Biochemist: How does a nanobody hold a site that mixes acidic side chains, hydrophobic patches and an exposed strand edge? That is the problem on HypA, a hydrogenase maturation factor from a Saprospiraceae bacterium.

The target sequence is: MHELSIVLNILEIAEHQLKEHAGNKVDAIELEIGTMAGIEMDAFHFAWDAALPGSVLERCKLTIHSVDAKALCSECGYMYRMLEHYMACPACGSFRNSMIQGKELKVNSLEII

The starting nanobody is: QVQLVESGGGSVQAGGSLRLSCAASGTISSIKAMGWFRQAPGKEREGVAALRTKRDIIYYADSVKGRFTVSLDNAKNTVYLQMNSLKPEDTALYYCAASVGRPYGTLVPEAYDYWGQGTQVTVSA

Predicted structure:
């Protein structure tokens, strides 16, 4: 499952950081997740809750920063919020665009104790 | 049935702070998530911040990162939104929402079952 693999990768990052800082557990973790990152949030939550018991993240506070997808229209230059993968520019009707944000998936910070 | 009552809205100059409150009543044991949404005139309702009531898991819209803090007082069944460093772009009608059907607190309005009537926040330049 895609979301489970993502959670396991986050856990690996956290374990690596604990070793580097000689810590025992993560107190808080901060993620940045784009709305078009290809992550189903129901499945992400299921995977997160399943992976926590016995892990370094078991009792950590999780903060998620949700990044709205935004596109730049290639025809008219209008910047707009992208609500779905296939969407016309509200200003000119073009389907040609470049996504400028909304695919983020990263760990912003960890608090180690 | 869940009832949500917002308070704490008002007018403030840019750079100011406000604290919104949302008191929940009714069948509050069924609430799995609570959140704050906002709607400016002529715009779609957007998620601002949310939390899960039984896990320490919090969501923020990127536009409010580092400026807004959501918190829950379980003893009072009240969720708060502390808004600092307010900008004119934060001007909107702010709604409190609660979910009983899903165990997660996303910033998607369709995931929420109960809504307050809203409280106005106006930030002048």
């Amino acid at each position: 499952m895609h979301e489970l693999s993502i959670v396991l990768n986050i856990l690996e990052i956290a374990e690596h950081q604990l070793k580097e800082h000689a810590g025992n557990k993560v107190d808080a973790i901060e993620l940045e997740i784009g709305t078009m990152a290809g992550i189903e949030m129901d499945a992400f939550h299921f995977a997160w809750d399943a992976a926590l018991p016995g892990s370094v993240l078991e009792r950590c506070k999780l903060t998620i920063h949700s990044v709205d997808a935004k596109a730049l229209c290639s025809e008219c230059g209008y910047m707009y919020r992208m609500l779905e993968h296939y969407m016309a520019c509200p200003a000119c009707g073009s389907f040609r665009n470049s996504m400028i944000q909304g695919k983020e998936l990263k760990v912003n910070s960890l608090e180690i104790i | 049935q869940v009832q949500l009552v917002e308070s704490g809205g008002g007018s403030v100059q840019a750079g100011g702070s406000l604290r919104l409150s949302c008191a929940a009543s009714g069948t509050i044991s069924s609430i799995k998530a609570m959140g704050w949404f906002r709607q400016a005139p002529g715009k779609e309702r957007e998620g601002v911040a949310a939390l899960r009531t039984k896990r320490d898991i919090i969501y923020y819209a990127d536009s409010v990162k580092g400026r807004f803090t959501v918190s829950l007082d379980n003893a009072k069944n009240t969720v708060y939104l502390q808004m600092n460093s307010l900008k004119p772009e934060d001007t909107a009608l702010y709604y409190c929402a609660a979910s009983v059907g899903r165990p997660y607190g996303t910033l998607v309005p369709e995931a929420y079952d109960y809504w307050g009537q809203g409280t106005q926040v106006t930030v002048s330049a």

Structural biologist: It has to repay the cost of stripping water from the polar groups while fitting the nonpolar ones. In the starting model, the binder's CDR2 and adjoining framework pair backbone to backbone with target Leu62, Ile64 and Ser66, while CDR2 and CDR3 side chains meet the helix bearing target Asp42, His45 and Asp49. All structures and binding effects here are computed, not measured, and may be mistaken. Numbering is sequential along each chain, with no antibody scheme. Each step mutates the template, meaning the best design so far.

Biochemist: What does Ile57Met do in CDR2?

Structural biologist: It is predicted to weaken binding sharply. Binder Ile57 rests against target Leu62, and with methionine no reliable complex emerges. Both are hydrophobic, so the compact, branched shape of isoleucine may be what counts.

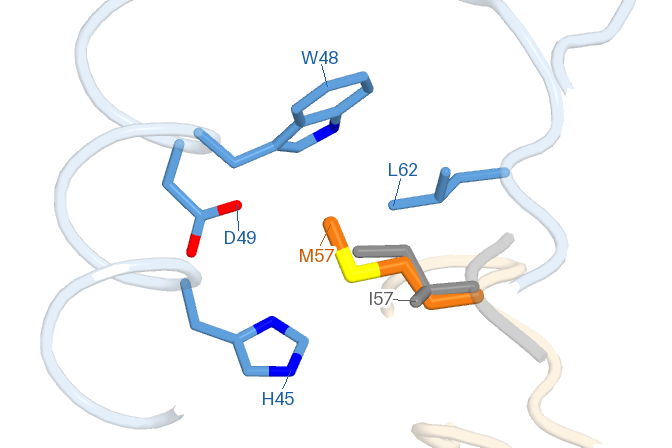
Ile57Met overlaid on the template's pose near target His45, Trp48 and Leu62, with the old side chain gray, the new one orange and target residues blue. In every panel, a dashed line is a polar contact in that particular model; a bond that most other predictions lack is treated as absent in the text.

Biochemist: And Ile58Thr, next door?

Structural biologist: Predicted binding is essentially unchanged, so the template stays. Threonine keeps isoleucine's backbone hydrogen bonds to target Leu62 and Ile64, and adds bonds to target Thr63 and the Leu62 backbone. These may merely replace bonds to water.

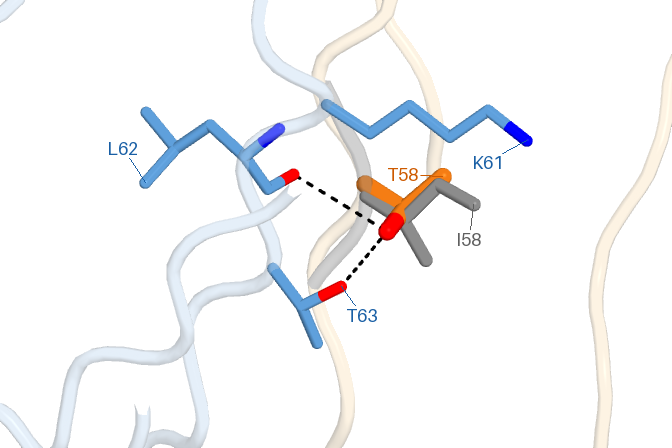
Ile58Thr beside target Lys61, Leu62 and Thr63.

Biochemist: What about Arg102Trp in CDR3?

Structural biologist: That is predicted to weaken binding greatly. Binder Arg102 only grazes target Asp42, yet the tryptophan variant has no dependable pose. Lost charge attraction or added bulk could be responsible, but so light a contact explains little.

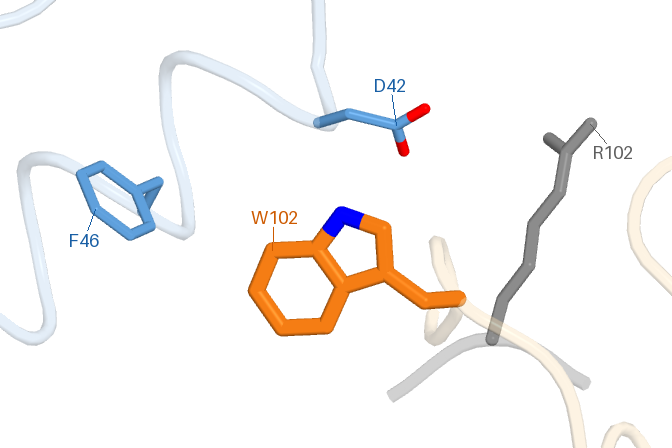
Arg102Trp near target Asp42 and Phe46.

Biochemist: How does Arg55Asp + Ile57His fare in CDR2?

Structural biologist: The pair is predicted to weaken binding severely, leaving the docking uncertain. Binder Arg55 forms a salt bridge with target Asp49, which aspartate would be expected to repel. Histidine also puts a polar ring where isoleucine meets target Leu62, so the blame cannot be divided.

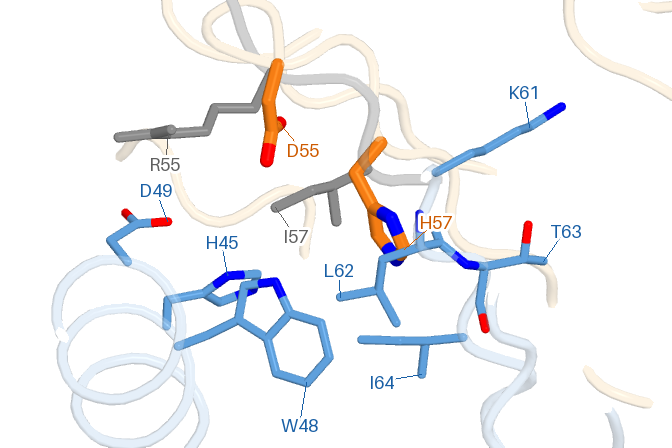
Arg55Asp + Ile57His overlaid on the template's pose near target His45, Asp49 and Leu62.

Biochemist: Suppose Ile58Thr returns with a CDR3 mutation, as Ile58Thr + Pro103Gly?

Structural biologist: This is predicted to strengthen binding, and both mutations enter the template. Binder Thr58 keeps the strand pairing and bonds to target Thr63. Binder Pro103 has no consistent contact, whereas glycine brushes target Asp42. Since Ile58Thr alone is neutral, glycine probably matters, perhaps by letting the loop take a shape that proline's ring forbids.

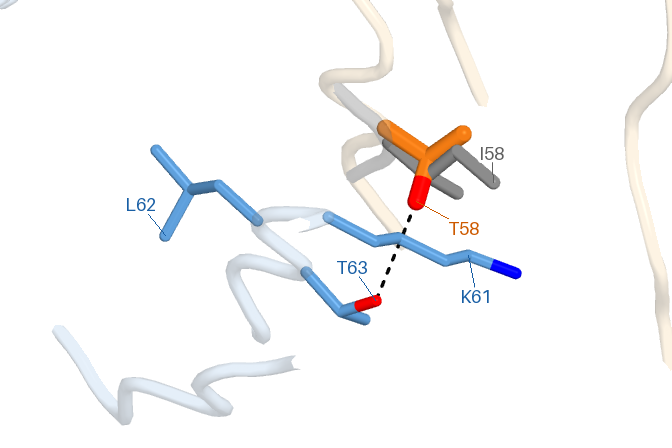
Ile58Thr beside target Lys61, Leu62 and Thr63.

Biochemist: What happens with Tyr59Met in CDR2?

Structural biologist: It is predicted to strengthen binding substantially and is carried forward. Tyrosine lies against target Met41, His45 and Ile64 and hydrogen-bonds to His45. Methionine keeps only the hydrophobic partners, Met41 and Ile64, and its flexible chain may fit them better than a rigid ring.

Elsewhere, binder Ile57 loses a contact with target His45. Binder Asp62 leaves the like-charged target Glu32 and settles against target Asp68, bonding to its backbone, though that neighbour is also acidic. The gain may partly reflect this resettling.

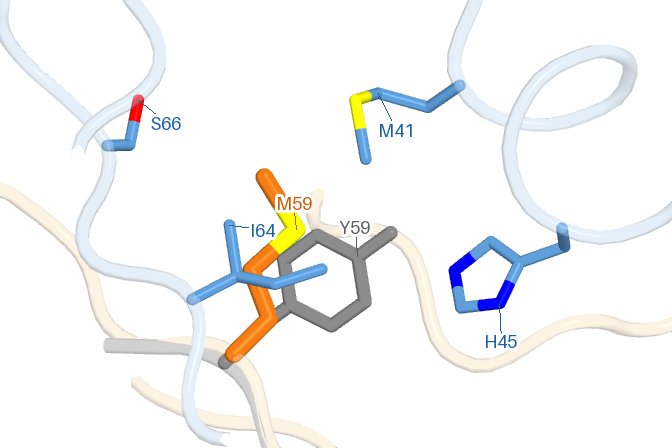
Tyr59Met among target Met41, His45, Ile64 and Ser66.

Biochemist: And Asp56Gln + Tyr104Leu, spanning CDR2 and CDR3?

Structural biologist: Together they are predicted to weaken binding heavily, and the binder cannot be placed with confidence. In the template, binder Asp56 lies against target Lys61 and pairs with the Leu62 backbone. Binder Tyr104 covers target Asp42 and His45, with a bond from its own backbone to His45. Losing either the charge beside lysine or the aromatic ring could be costly.

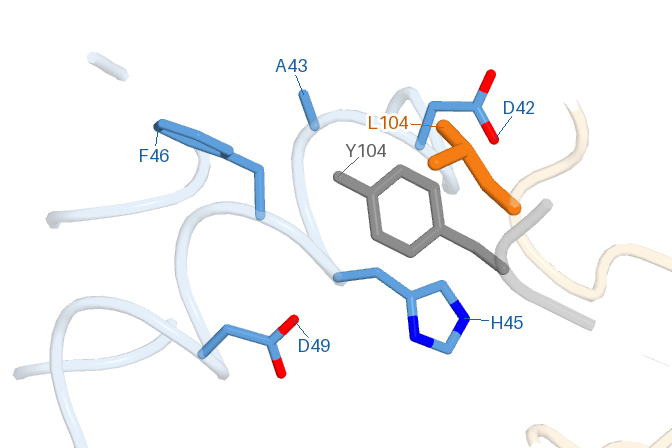
Tyr104Leu overlaid on the template's pose near target Asp42, His45 and Phe46.

Biochemist: What of Ile57Val + Tyr104His?

Structural biologist: This pair is predicted to weaken binding considerably. Binder Val57 still touches target Leu62, and binder His104 keeps the packing and backbone bond with target His45. However, it no longer covers target Asp42, and binder Arg52 loses its hydrogen bond to His45. The smaller side chains may support the helix less well, though neither is isolated here.

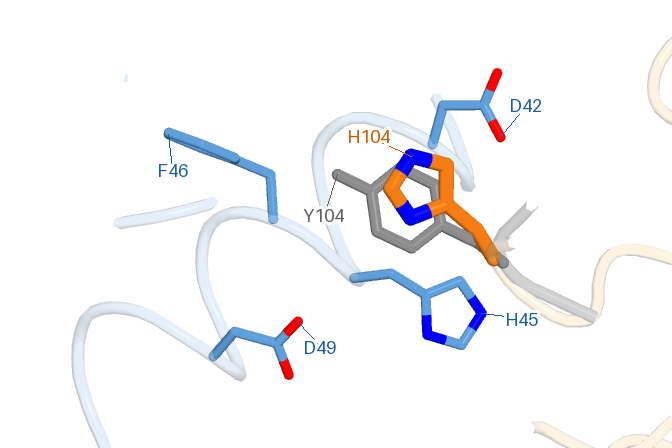
Tyr104His near target Asp42, His45, Phe46 and Asp49.

Biochemist: What does Tyr104Ala do alone?

Structural biologist: It is predicted to weaken binding drastically, with no trustworthy pose. Alanine retains the backbone that bonds to target His45 but lacks the ring lying over Asp42 and His45. That suggests the side chain itself is needed.

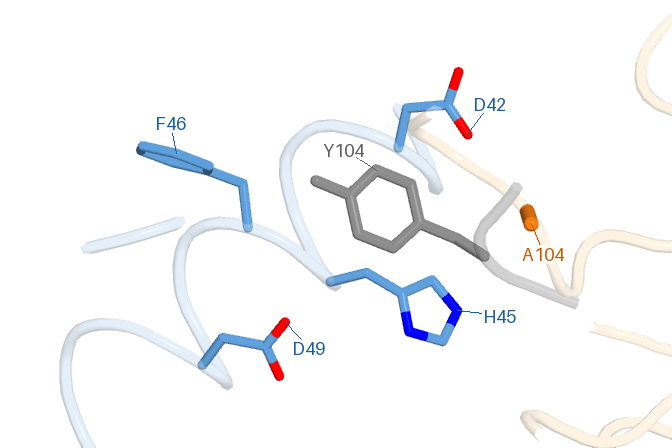
Tyr104Ala overlaid on the template's pose near target Asp42, His45 and Phe46.

Biochemist: And Tyr104Ser, which keeps a hydroxyl?

Structural biologist: Serine too is predicted to weaken binding greatly, and the complex is again ill defined. A hydroxyl so close to the backbone presumably cannot replace tyrosine's reach and broad surface against the target helix.

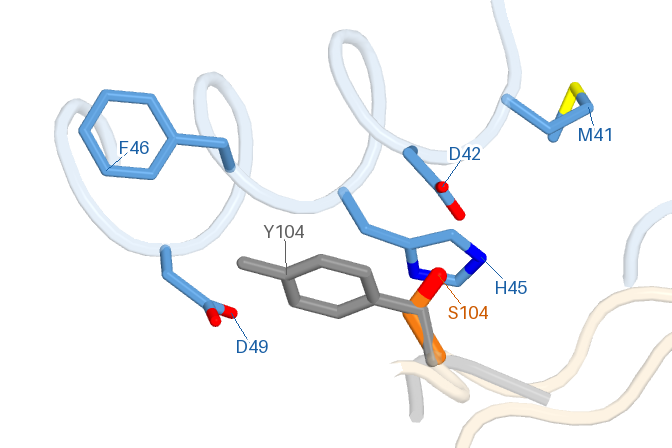
Tyr104Ser overlaid on the template's pose near target Asp42, His45 and Phe46.

Biochemist: Back in CDR2, how about Arg52Asn + Asp56Ser?

Structural biologist: The combination is predicted to weaken binding sharply, and no convincing arrangement appears. Binder Arg52 hydrogen-bonds to target His45 and forms a salt bridge with Asp49, which short, neutral asparagine cannot reproduce. Serine removes the binder's negative charge beside target Lys61. Either loss might suffice.

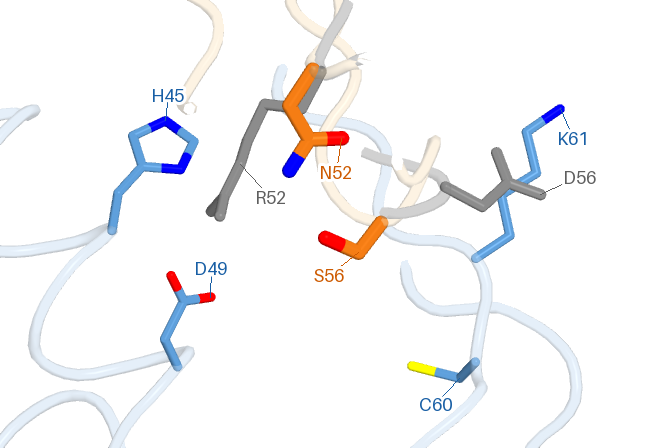
Arg52Asn + Asp56Ser overlaid on the template's pose near target His45, Asp49 and Lys61.

Biochemist: Where does Ile57Thr leave things?

Structural biologist: It is predicted to weaken binding, clearly though not drastically. Threonine still meets target Leu62, but binder Arg52 loses its bond to target His45, as in the variant containing Val57. Branching may preserve the pose, while the full hydrophobic bulk of isoleucine may help seat its neighbours.

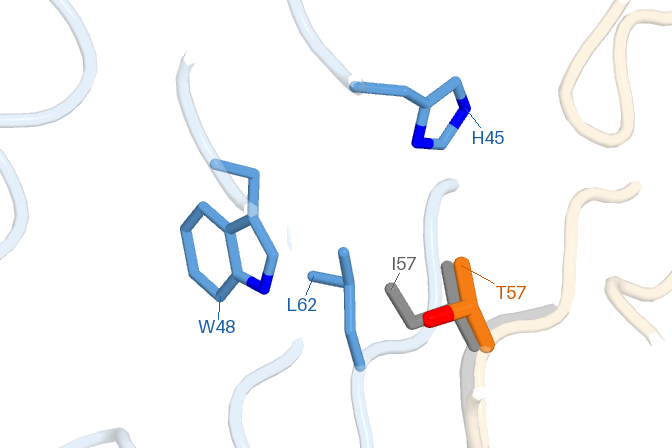
Ile57Thr near target His45, Trp48 and Leu62.

Biochemist: What follows from the reversal Thr58Ile?

Structural biologist: Predicted binding barely moves, and the template keeps threonine. The bond to target Thr63 goes, while the backbone pairing with target Leu62 and Ile64 stays. This supports Pro103Gly as the source of the earlier paired gain.

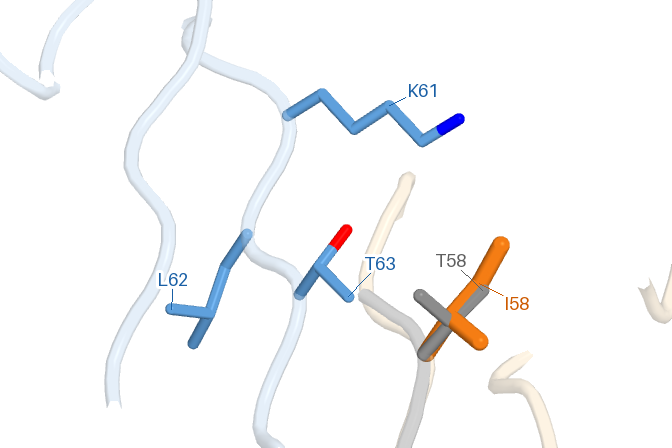
Thr58Ile beside target Lys61, Leu62 and Thr63.

Biochemist: And Ile57Gln?

Structural biologist: Glutamine is predicted to weaken binding severely, without a credible pose. It offers a polar amide where isoleucine gives target Leu62 a hydrocarbon surface. Like methionine, it is longer and lacks a branch near the backbone, so shape may be their shared problem.

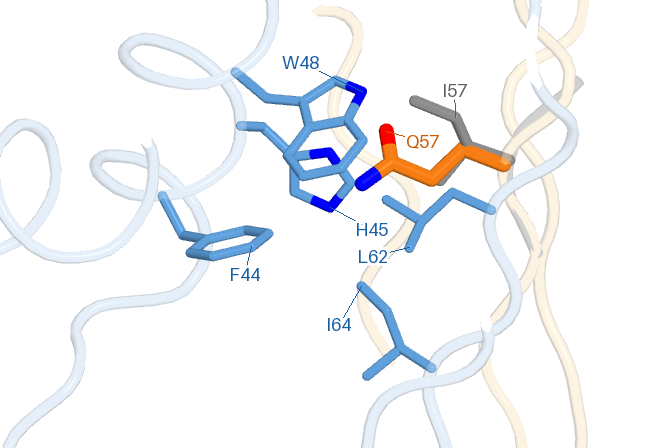
Ile57Gln overlaid on the template's pose near target Trp48, Leu62 and Ile64.

Biochemist: What does Thr106Tyr bring to CDR3?

Structural biologist: It is predicted to weaken binding by a wide margin, and the docking becomes unreliable. Binder Thr106 only skims target Met41, Asp42 and His45. A light contact need not mean spare room, and a large ring could crowd the helix or distort the loop.

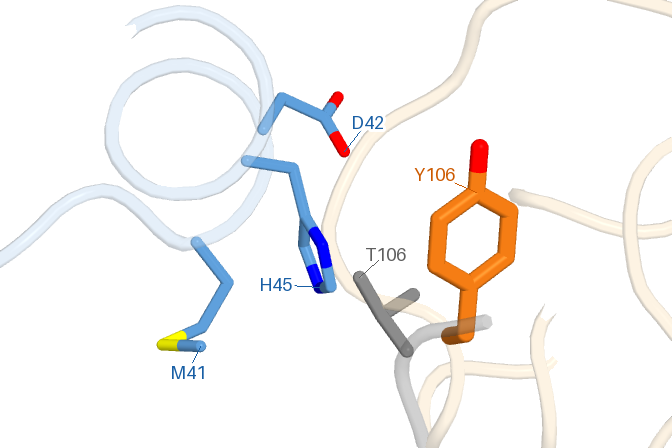
Thr106Tyr overlaid on the template's pose near target Met41, Asp42 and His45.

Biochemist: How does Asp56Asn + Met59Tyr turn out?

Structural biologist: The two are predicted to weaken binding greatly, leaving no settled pose. Tyrosine undoes methionine's favourable fit against target Met41 and Ile64, while asparagine removes the charge beside target Lys61. Earlier designs dock with Tyr59, so Asp56Asn may contribute, although it never appears alone.

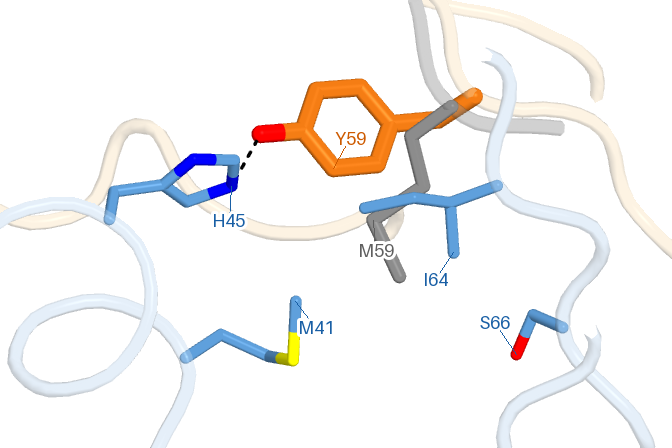
Met59Tyr among target Met41, His45, Ile64 and Ser66.

Biochemist: And Tyr104Lys?

Structural biologist: Lysine is predicted to weaken binding markedly. One might expect it to pair with target Asp42, but it leaves both Asp42 and His45 and only grazes target Cys76 and Gly77, suggesting a different pose. Binder Thr58 also loses its bond to target Thr63, and binder Asp62 its hold on target Asp68. Charge appears to be no substitute for the ring.

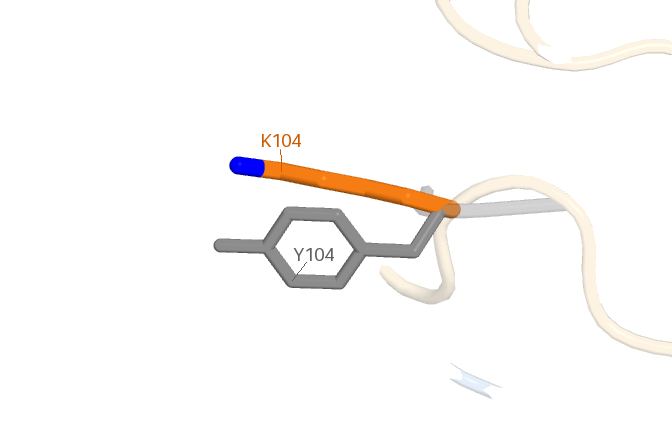
Tyr104Lys with the template laid onto the variant's pose, where no target residue is close enough to be drawn.

Biochemist: Which design comes out best overall?

Structural biologist: The one carrying Ile58Thr + Tyr59Met + Pro103Gly. It is predicted to bind much more strongly than the start, with a confidently modelled interface.

Its sequence is: QVQLVESGGGSVQAGGSLRLSCAASGTISSIKAMGWFRQAPGKEREGVAALRTKRDITMYADSVKGRFTVSLDNAKNTVYLQMNSLKPEDTALYYCAASVGRGYGTLVPEAYDYWGQGTQVTVSA

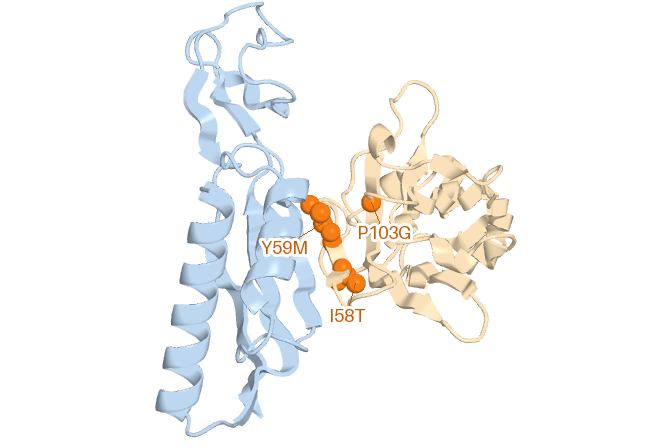
The whole final complex, with the target pale blue, the binder pale orange and the side chains that differ from the start as orange spheres.

Biochemist: So what does this target want from a binder?

Structural biologist: The predictions favour a paired strand with closely fitted side chains beside it. Binder residues 56, 58, 60 and 62 bond to the backbone of target Leu62, Ile64 and Ser66, and position 58 accepts isoleucine or threonine. The binder does best with branched, hydrophobic Ile57 against target Leu62, flexible Met59 against target Met41 and Ile64, aromatic Tyr104 over target Asp42 and His45, and glycine rather than proline at 103.

The modelled charge partners are binder Arg52 and Arg55 with target Asp49, and binder Asp56 beside target Lys61, though these change only in double mutants. The framework adds salt bridges, never probed by mutation, from binder Lys65 to target Glu32 and binder Glu46 to target Arg81.

On the binder, the predictions argue against longer or polar replacements at 57, small or charged ones at 104, and large rings at 102 and 106. They also give no reason to prize an extra hydrogen bond above a good fit.